The target was a UPF0033 domain-containing protein from Actinomycetes, possibly a single domain of it: MSGADESEVVDARGERCPLPVIRLARRVAERPHLRFVTVLATDPAAAHDVPAWCRMRGHRFVEARAEDGHTAYVVEVVRPSRPAAGP

The starting design was a 70-residue minibinder: SRFERLVRRAERLVEEIPRLGAREAAEIAADEIREIERKYRSGRYRDALRDIKFLIRLLTTLRRMLEEQQ

Predicted complex (target, then binder):
């Protein structure tokens, strides 16, 4: 079965900017295990804000997926790797 | 410098947000400022300027929203 155990959905439909990005940021900070987060949003500002937040934080914006009545923004969370012990 | 003024502006916004009931958002934003400052110190000046302006816009909009909910 494909691994979705490190993926979560943030439902911010009906919320105005900047709440979708704030909820995204909060979820990523609260969940150190997350690899993927999908934000559901209806405010068109999220189309700019989610990619910009990813760029600011060093995460990867994967895609915006148009769905019925909202857009799903898929983010891959990039975490600092542990310090390398050298070669 | 221009970046330092923008950082101070973002810091003032972060100080206001807890009184409006969004302490966790303010803590997250404070961490963002430190990361942006690190970018600037590492020579990524344009990236840091772009990021701090984006953060200020988010925080300004958040402050306005929280004030409307008062």
């Amino acid at each position: 079965m494909s691994g979705a155990d490190e993926s979560e959905v943030v439902d911010a439909r009906g919320e105005r900017c900047p709440l979708p990005v704030i909820r995204l940021a909060r979820r990523v900070a609260e969940r150190p295990h997350l690899r993927f987060v999908t934000v559901l949003a209806t405010d068109p500002a999220a189309a700019h804000d989610v990619p910009a937040w990813c760029r600011m934080r060093g995460h990867r914006f994967v895609e915006a997926r148009a769905e019925d009545g909202h857009t799903a923004y898929v983010v891959e969370v990039v975490r600092p790797s542990r310090p390398a012990a050298g070669p | 410098s221009r970046f330092e003024r923008l950082v101070r502006r973002a810091e003032r916004l972060v100080e206001e947000i807890p009184r409006l009931g969004a302490r966790e958002a303010a803590e997250i934003a404070a961490d963002e400022i430190r990361e942006i400052e690190r970018k600037y110190r590492s020579g990524r000046y344009r990236d840091a300027l772009r990021d701090i302006k984006f953060l200020i816009r988010l925080l300004t909009t958040l402050r306005r929203m929280l004030e409307e909910q008062q």

The site centred on two nonpolar patches of the target, one around Pro18, Leu19 and Ile22, the other around Ala52, Trp53 and Met56. Its charged residues included Arg26, Glu30, Asp49, Arg55 and Arg57. The binder met this surface with its second and third helices. All structures and outcomes were computational predictions, not laboratory measurements.

In round 1, D51N in the third helix ranked far worse than the starting design. Both Asp51 and Asn51 lay against the target's Met56, so the contacts did not explain the drop. The replacement mainly removed a negative charge, which may have mattered near the target's arginines.

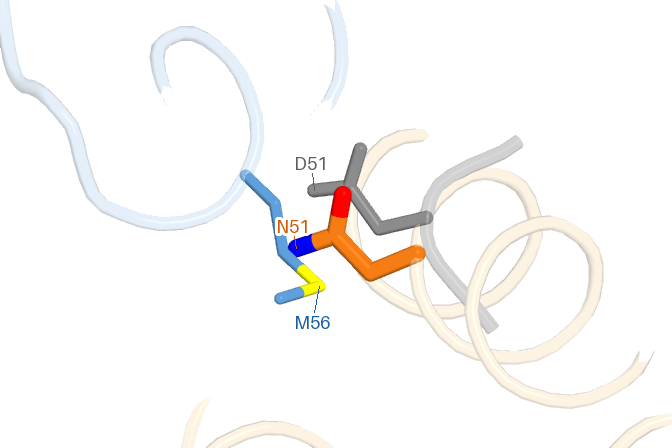
D51N beside the target's Met56, with the old side chain gray, the new one orange and target residues blue. Only one of the repeated predictions is pictured each time, with dashes for its possible hydrogen bonds; the description keeps to bonds found in a majority of the models.

Round 2 tried T61L in the third helix, which came out ahead in the prediction and became the parent sequence. Thr61 had touched the target's Cys17 and Pro18; Leu61 touched only Pro18, whose nonpolar ring plausibly suited leucine better. Elsewhere, the binder's Leu55 reached the target's Met56, and its Lys39 gained a hydrogen bond to the backbone of target Arg55.

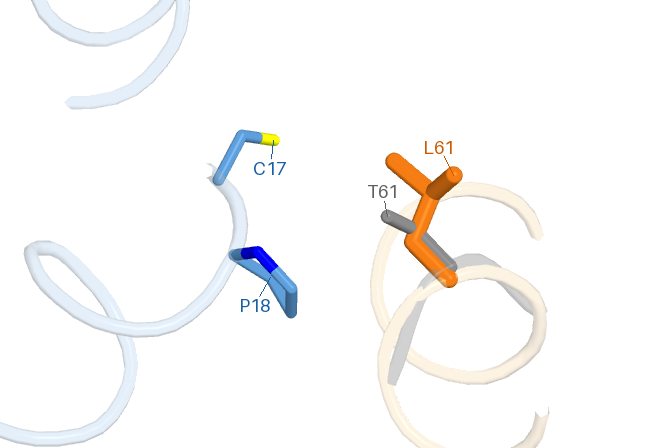
T61L beside the target's Cys17 and Pro18.

Round 3 combined E24F, I28F, F54P and E68A, and fell far behind, with no reliable placement of the binder. Its Phe54 had nestled among the target's His48, Asp49, Ala52, Trp53 and Met56, and its Glu68 had paired with target Arg16. Proline removed the aromatic ring and could have distorted the third helix, but no replacement was isolated.

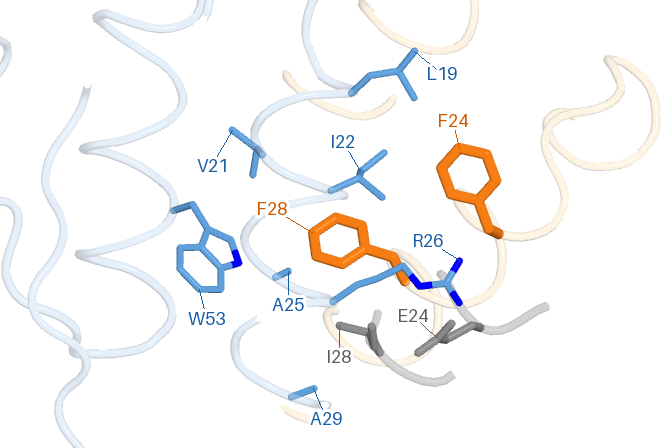
I28F and E24F near the target's Ile22, Ala25, Arg26 and Ala29.

E32R, F54K, L55V and E68D, in round 4, ranked far worse and left the binding geometry uncertain. The binder's Glu32, Phe54 and Leu55 had all rested on the target's Met56. Two new positive charges near that nonpolar residue and target Arg57 were a plausible cause.

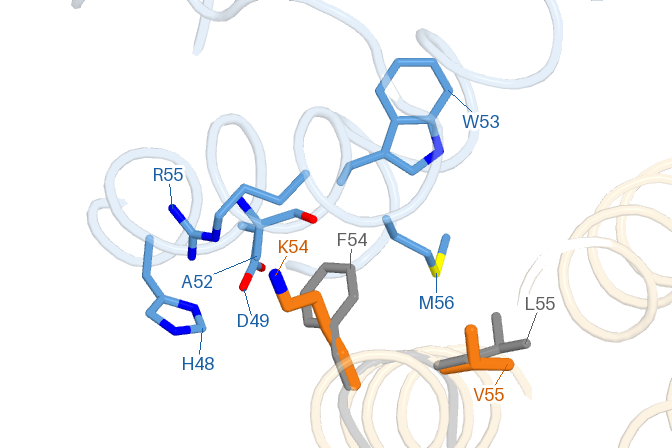
F54K and L55V laid onto the earlier pose, near the target's Ala52, Trp53 and Met56.

Round 5 brought E24F, L58I, L62F and M65T, which together ranked better and were all carried forward. In the second helix, Glu24 had formed a salt bridge with the target's Arg26 but sat near its like-charged Glu30; Phe24 lay against both without that repulsion. In the third helix, Phe62 reached the target's Pro18, Leu19 and Ile22, where leucine had met only Pro18. Binder Ile58 stayed on target Pro18, while binder Thr65 kept target Leu19 and let go of Arg16. The binder's Glu35 also gained a salt bridge to target Arg57. Broader nonpolar coverage probably helped, though the credit belonged to the set.

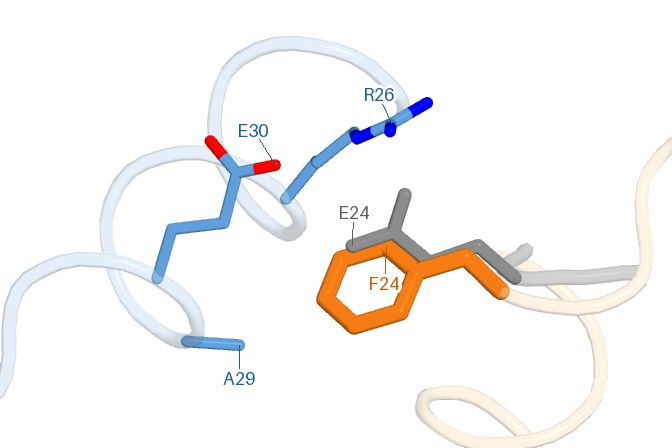
E24F beside the target's Arg26, Ala29 and Glu30.

With L61F, round 6 came out far behind the new parent sequence. Phe61 touched the target's Cys17 as well as Pro18, but the binder's Glu32 and Glu35 lost their salt bridges to target Arg57. Since leucine had also beaten threonine, the position seemed to suit a medium-sized nonpolar side chain, with a ring perhaps shifting the binder.

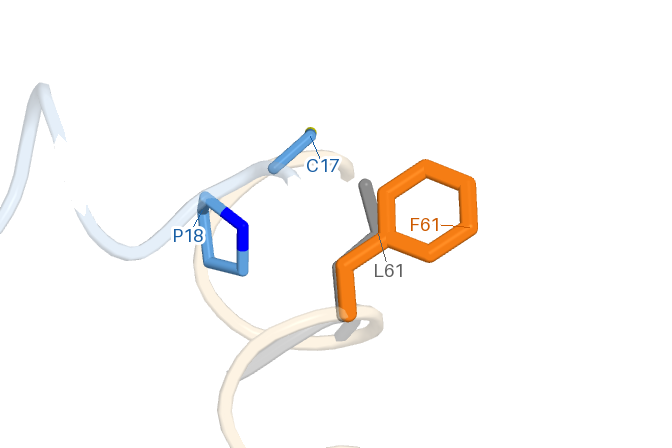
L61F beside the target's Cys17 and Pro18.

Round 7, L55F in the third helix, ranked far worse. Phe55 kept leucine's contact with the target's Met56, binder Phe54 regained target His48, and binder Glu35 lost its salt bridge. These shifts gave no clear explanation, although the larger side chain may have crowded its neighbours.

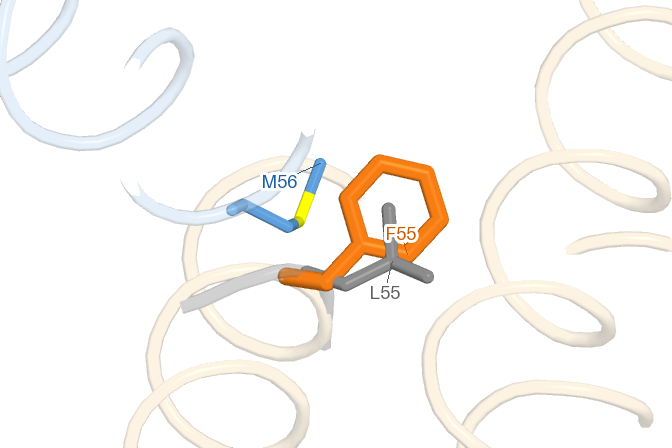
L55F beside the target's Met56.

In round 8, F24Y, E32W, K39M and I58R put the design far behind, and no dependable complex emerged. The set removed the charge that paired binder Glu32 with target Arg57, and the amine through which binder Lys39 bonded to the target backbone at Arg55 and Met56. It also put a charge where Ile58 had covered the target's Pro18. Any of these could have contributed.

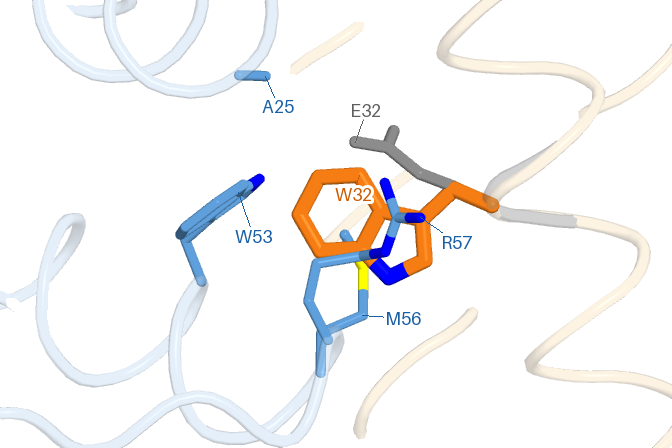
E32W laid onto the earlier pose, near the target's Trp53, Met56 and Arg57.

Round 9 paired E32R with K39Q in the second helix and ranked far worse, leaving the binder's position unresolved. Arginine at 32 would be expected to repel the target's Arg57, which glutamate had attracted. The shorter glutamine at 39 might also have missed the target backbone that lysine reached.

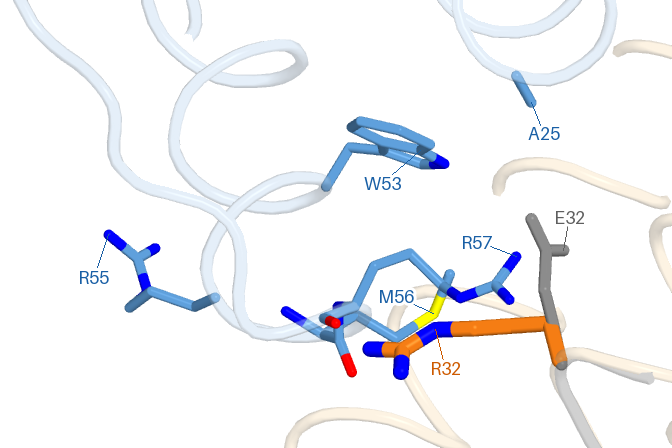
E32R laid onto the earlier pose, near the target's Arg55, Met56 and Arg57.

F54M alone, in round 10, came out far behind in the prediction, with no trustworthy docking. Phe54 had fitted against the target's Asp49, Ala52, Trp53 and Met56. Methionine is also nonpolar, so the result suggested that this spot depended on the flat, rigid shape of the ring.

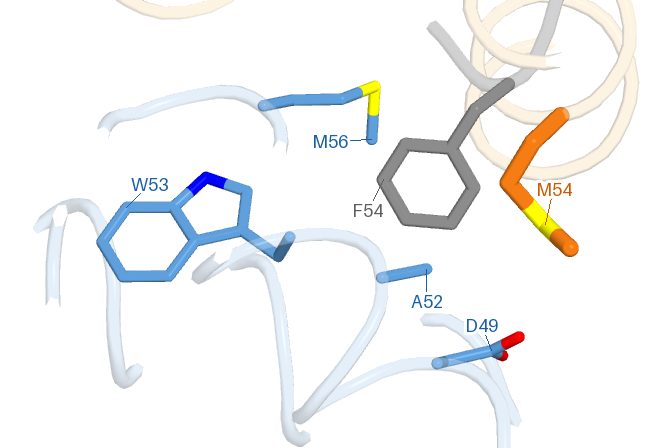
F54M among the target's Asp49, Ala52, Trp53 and Met56.

Round 11 introduced E32K, F54W, F62V and E68N, and ranked far worse. The new contacts could not be read reliably. Lys32 reversed the charge facing the target's Arg57, Trp54 may have been too bulky, and Val62 was probably too short to span the target's Pro18, Leu19 and Ile22. Binder Glu68 had by then only grazed target Arg16.

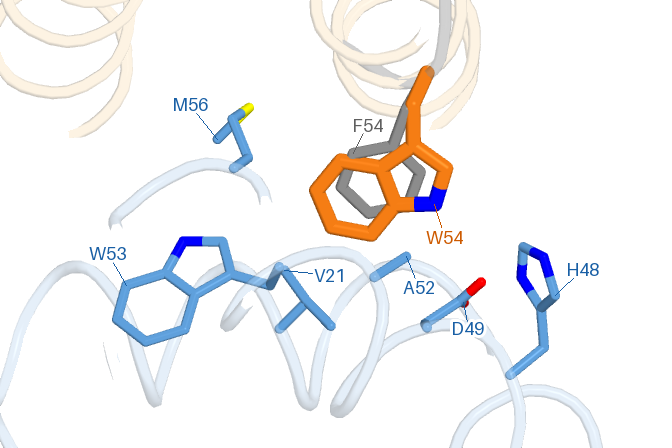
F54W laid onto the earlier pose, near the target's Asp49, Trp53 and Met56.

K39F and I58M left round 12 far behind the parent sequence, without a settled binding mode. The Phe39 side chain could not supply lysine's hydrogen bonds to the target backbone, and Met58 swapped a branched side chain on the target's Pro18 for a more flexible one. Their effects could not be separated.

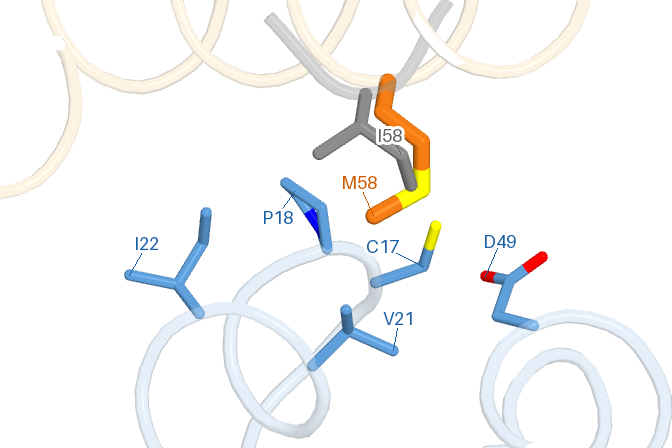
I58M near the target's Pro18, Val21 and Ile22.

Round 13 tested F24E with F54L, which ranked far worse and could not be placed with confidence. Glu24 restored a negative charge at the position near the target's Glu30, while Leu54 removed the ring beside the target's Trp53. The result was consistent with round 10, though either replacement could have been responsible.

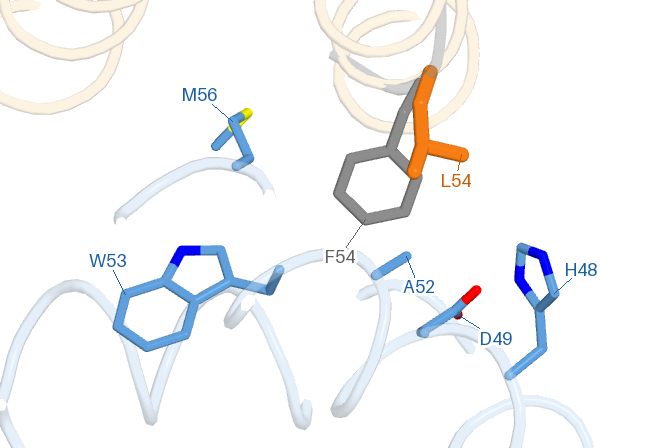
F54L laid onto the earlier pose, near the target's Ala52, Trp53 and Met56.

In round 14, I28F in the second helix came out far behind. Ile28 had lain across the target's Ala25, Arg26 and Ala29, whereas Phe28 met only Ala25, and binder Glu35 lost its salt bridge. Alanines let a neighbouring helix approach closely, so there was probably too little room for a ring.

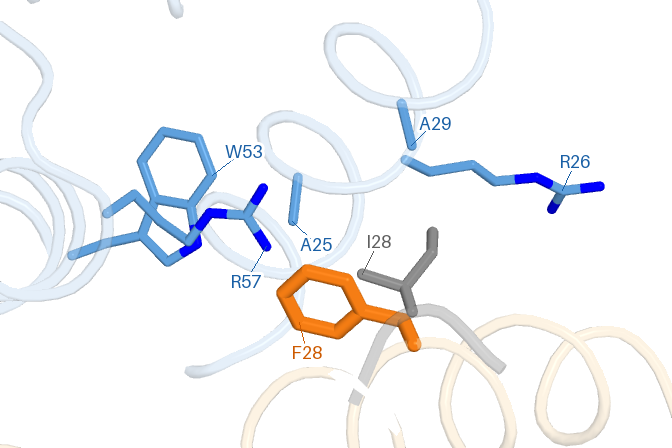
I28F beside the target's Ala25, Arg26 and Ala29.

Round 15, I36D in the second helix, ranked far worse and yielded no convincing arrangement. Ile36 had been one of several binder residues enclosing the target's Met56. Aspartate offered less nonpolar surface, and its charge would probably have been costly to bury there.

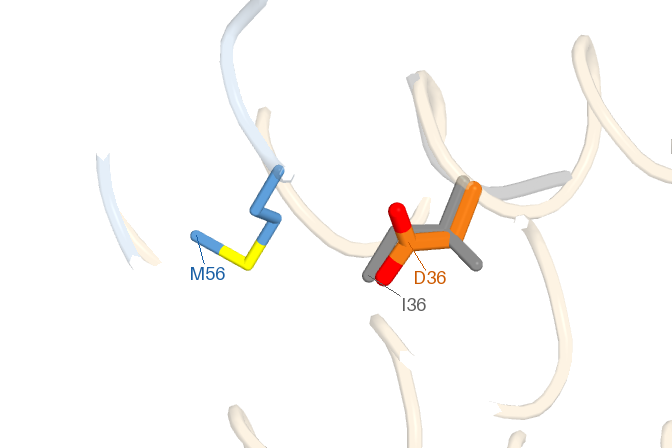
I36D laid onto the earlier pose, beside the target's Met56.

Round 16 joined A25I with E32D in the second helix and came out ahead, so both were kept. The binder's Ala25 had made no steady contact, but Ile25 reached the target's Ile22 and Arg26. Asp32, though shorter than glutamate, still touched target Met56 and paired with target Arg57. Binder Phe24 gained target Ala29, while binder Ile28 lost target Arg26. The added packing may have helped, but neither replacement was tested alone. The binder's Glu35 salt bridge disappeared here too, making its loss a weak explanation for earlier drops.

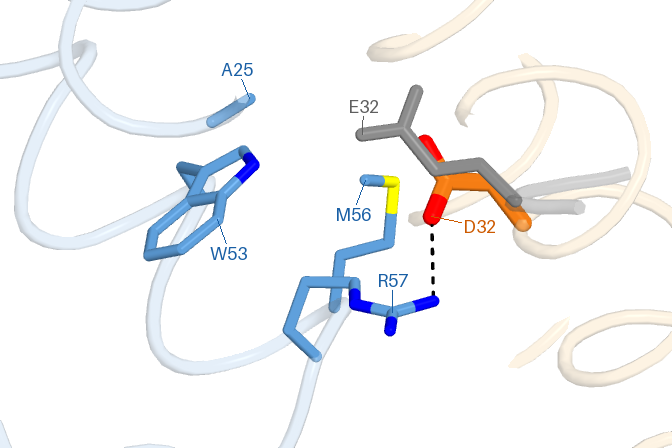
E32D near the target's Trp53, Met56 and Arg57.

The best design carried E24F, A25I, E32D, L58I, T61L, L62F and M65T. It ranked far better than the start and had a confidently predicted interface: SRFERLVRRAERLVEEIPRLGARFIAEIAADDIREIERKYRSGRYRDALRDIKFLIRILTLFRRTLEEQQ

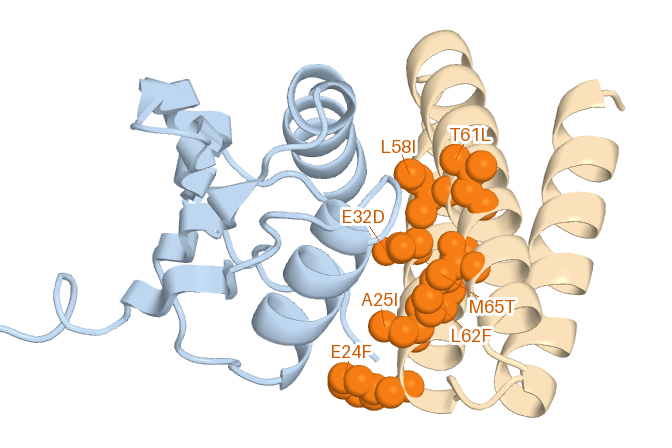
The final complex, with the target pale blue, the binder pale orange and side chains that differ from the start as orange spheres.

Overall, the predictions favored a binder that covered both nonpolar patches with closely fitting side chains. Around the target's Met56, that meant Phe54, Ile36 and Leu55 on the binder, together with Asp51; a single replacement at each ranked far worse. On the target's Pro18, binder position 61 preferred leucine, and against the target's Ala25 and Ala29, binder position 28 preferred isoleucine to phenylalanine.

Other preferences rested on combined replacements and were less certain. These were binder Ile58 and Phe62 over the target's Pro18 patch, binder Phe24 and Ile25 around target Arg26, an acidic residue at binder position 32 facing target Arg57, and binder Lys39 for hydrogen bonds to the target backbone. On the binder, the predictions argued against phenylalanine at 28, 55 or 61, a positive charge at 32, a negative charge at 36, neutralizing Asp51, and every tested substitute for Phe54.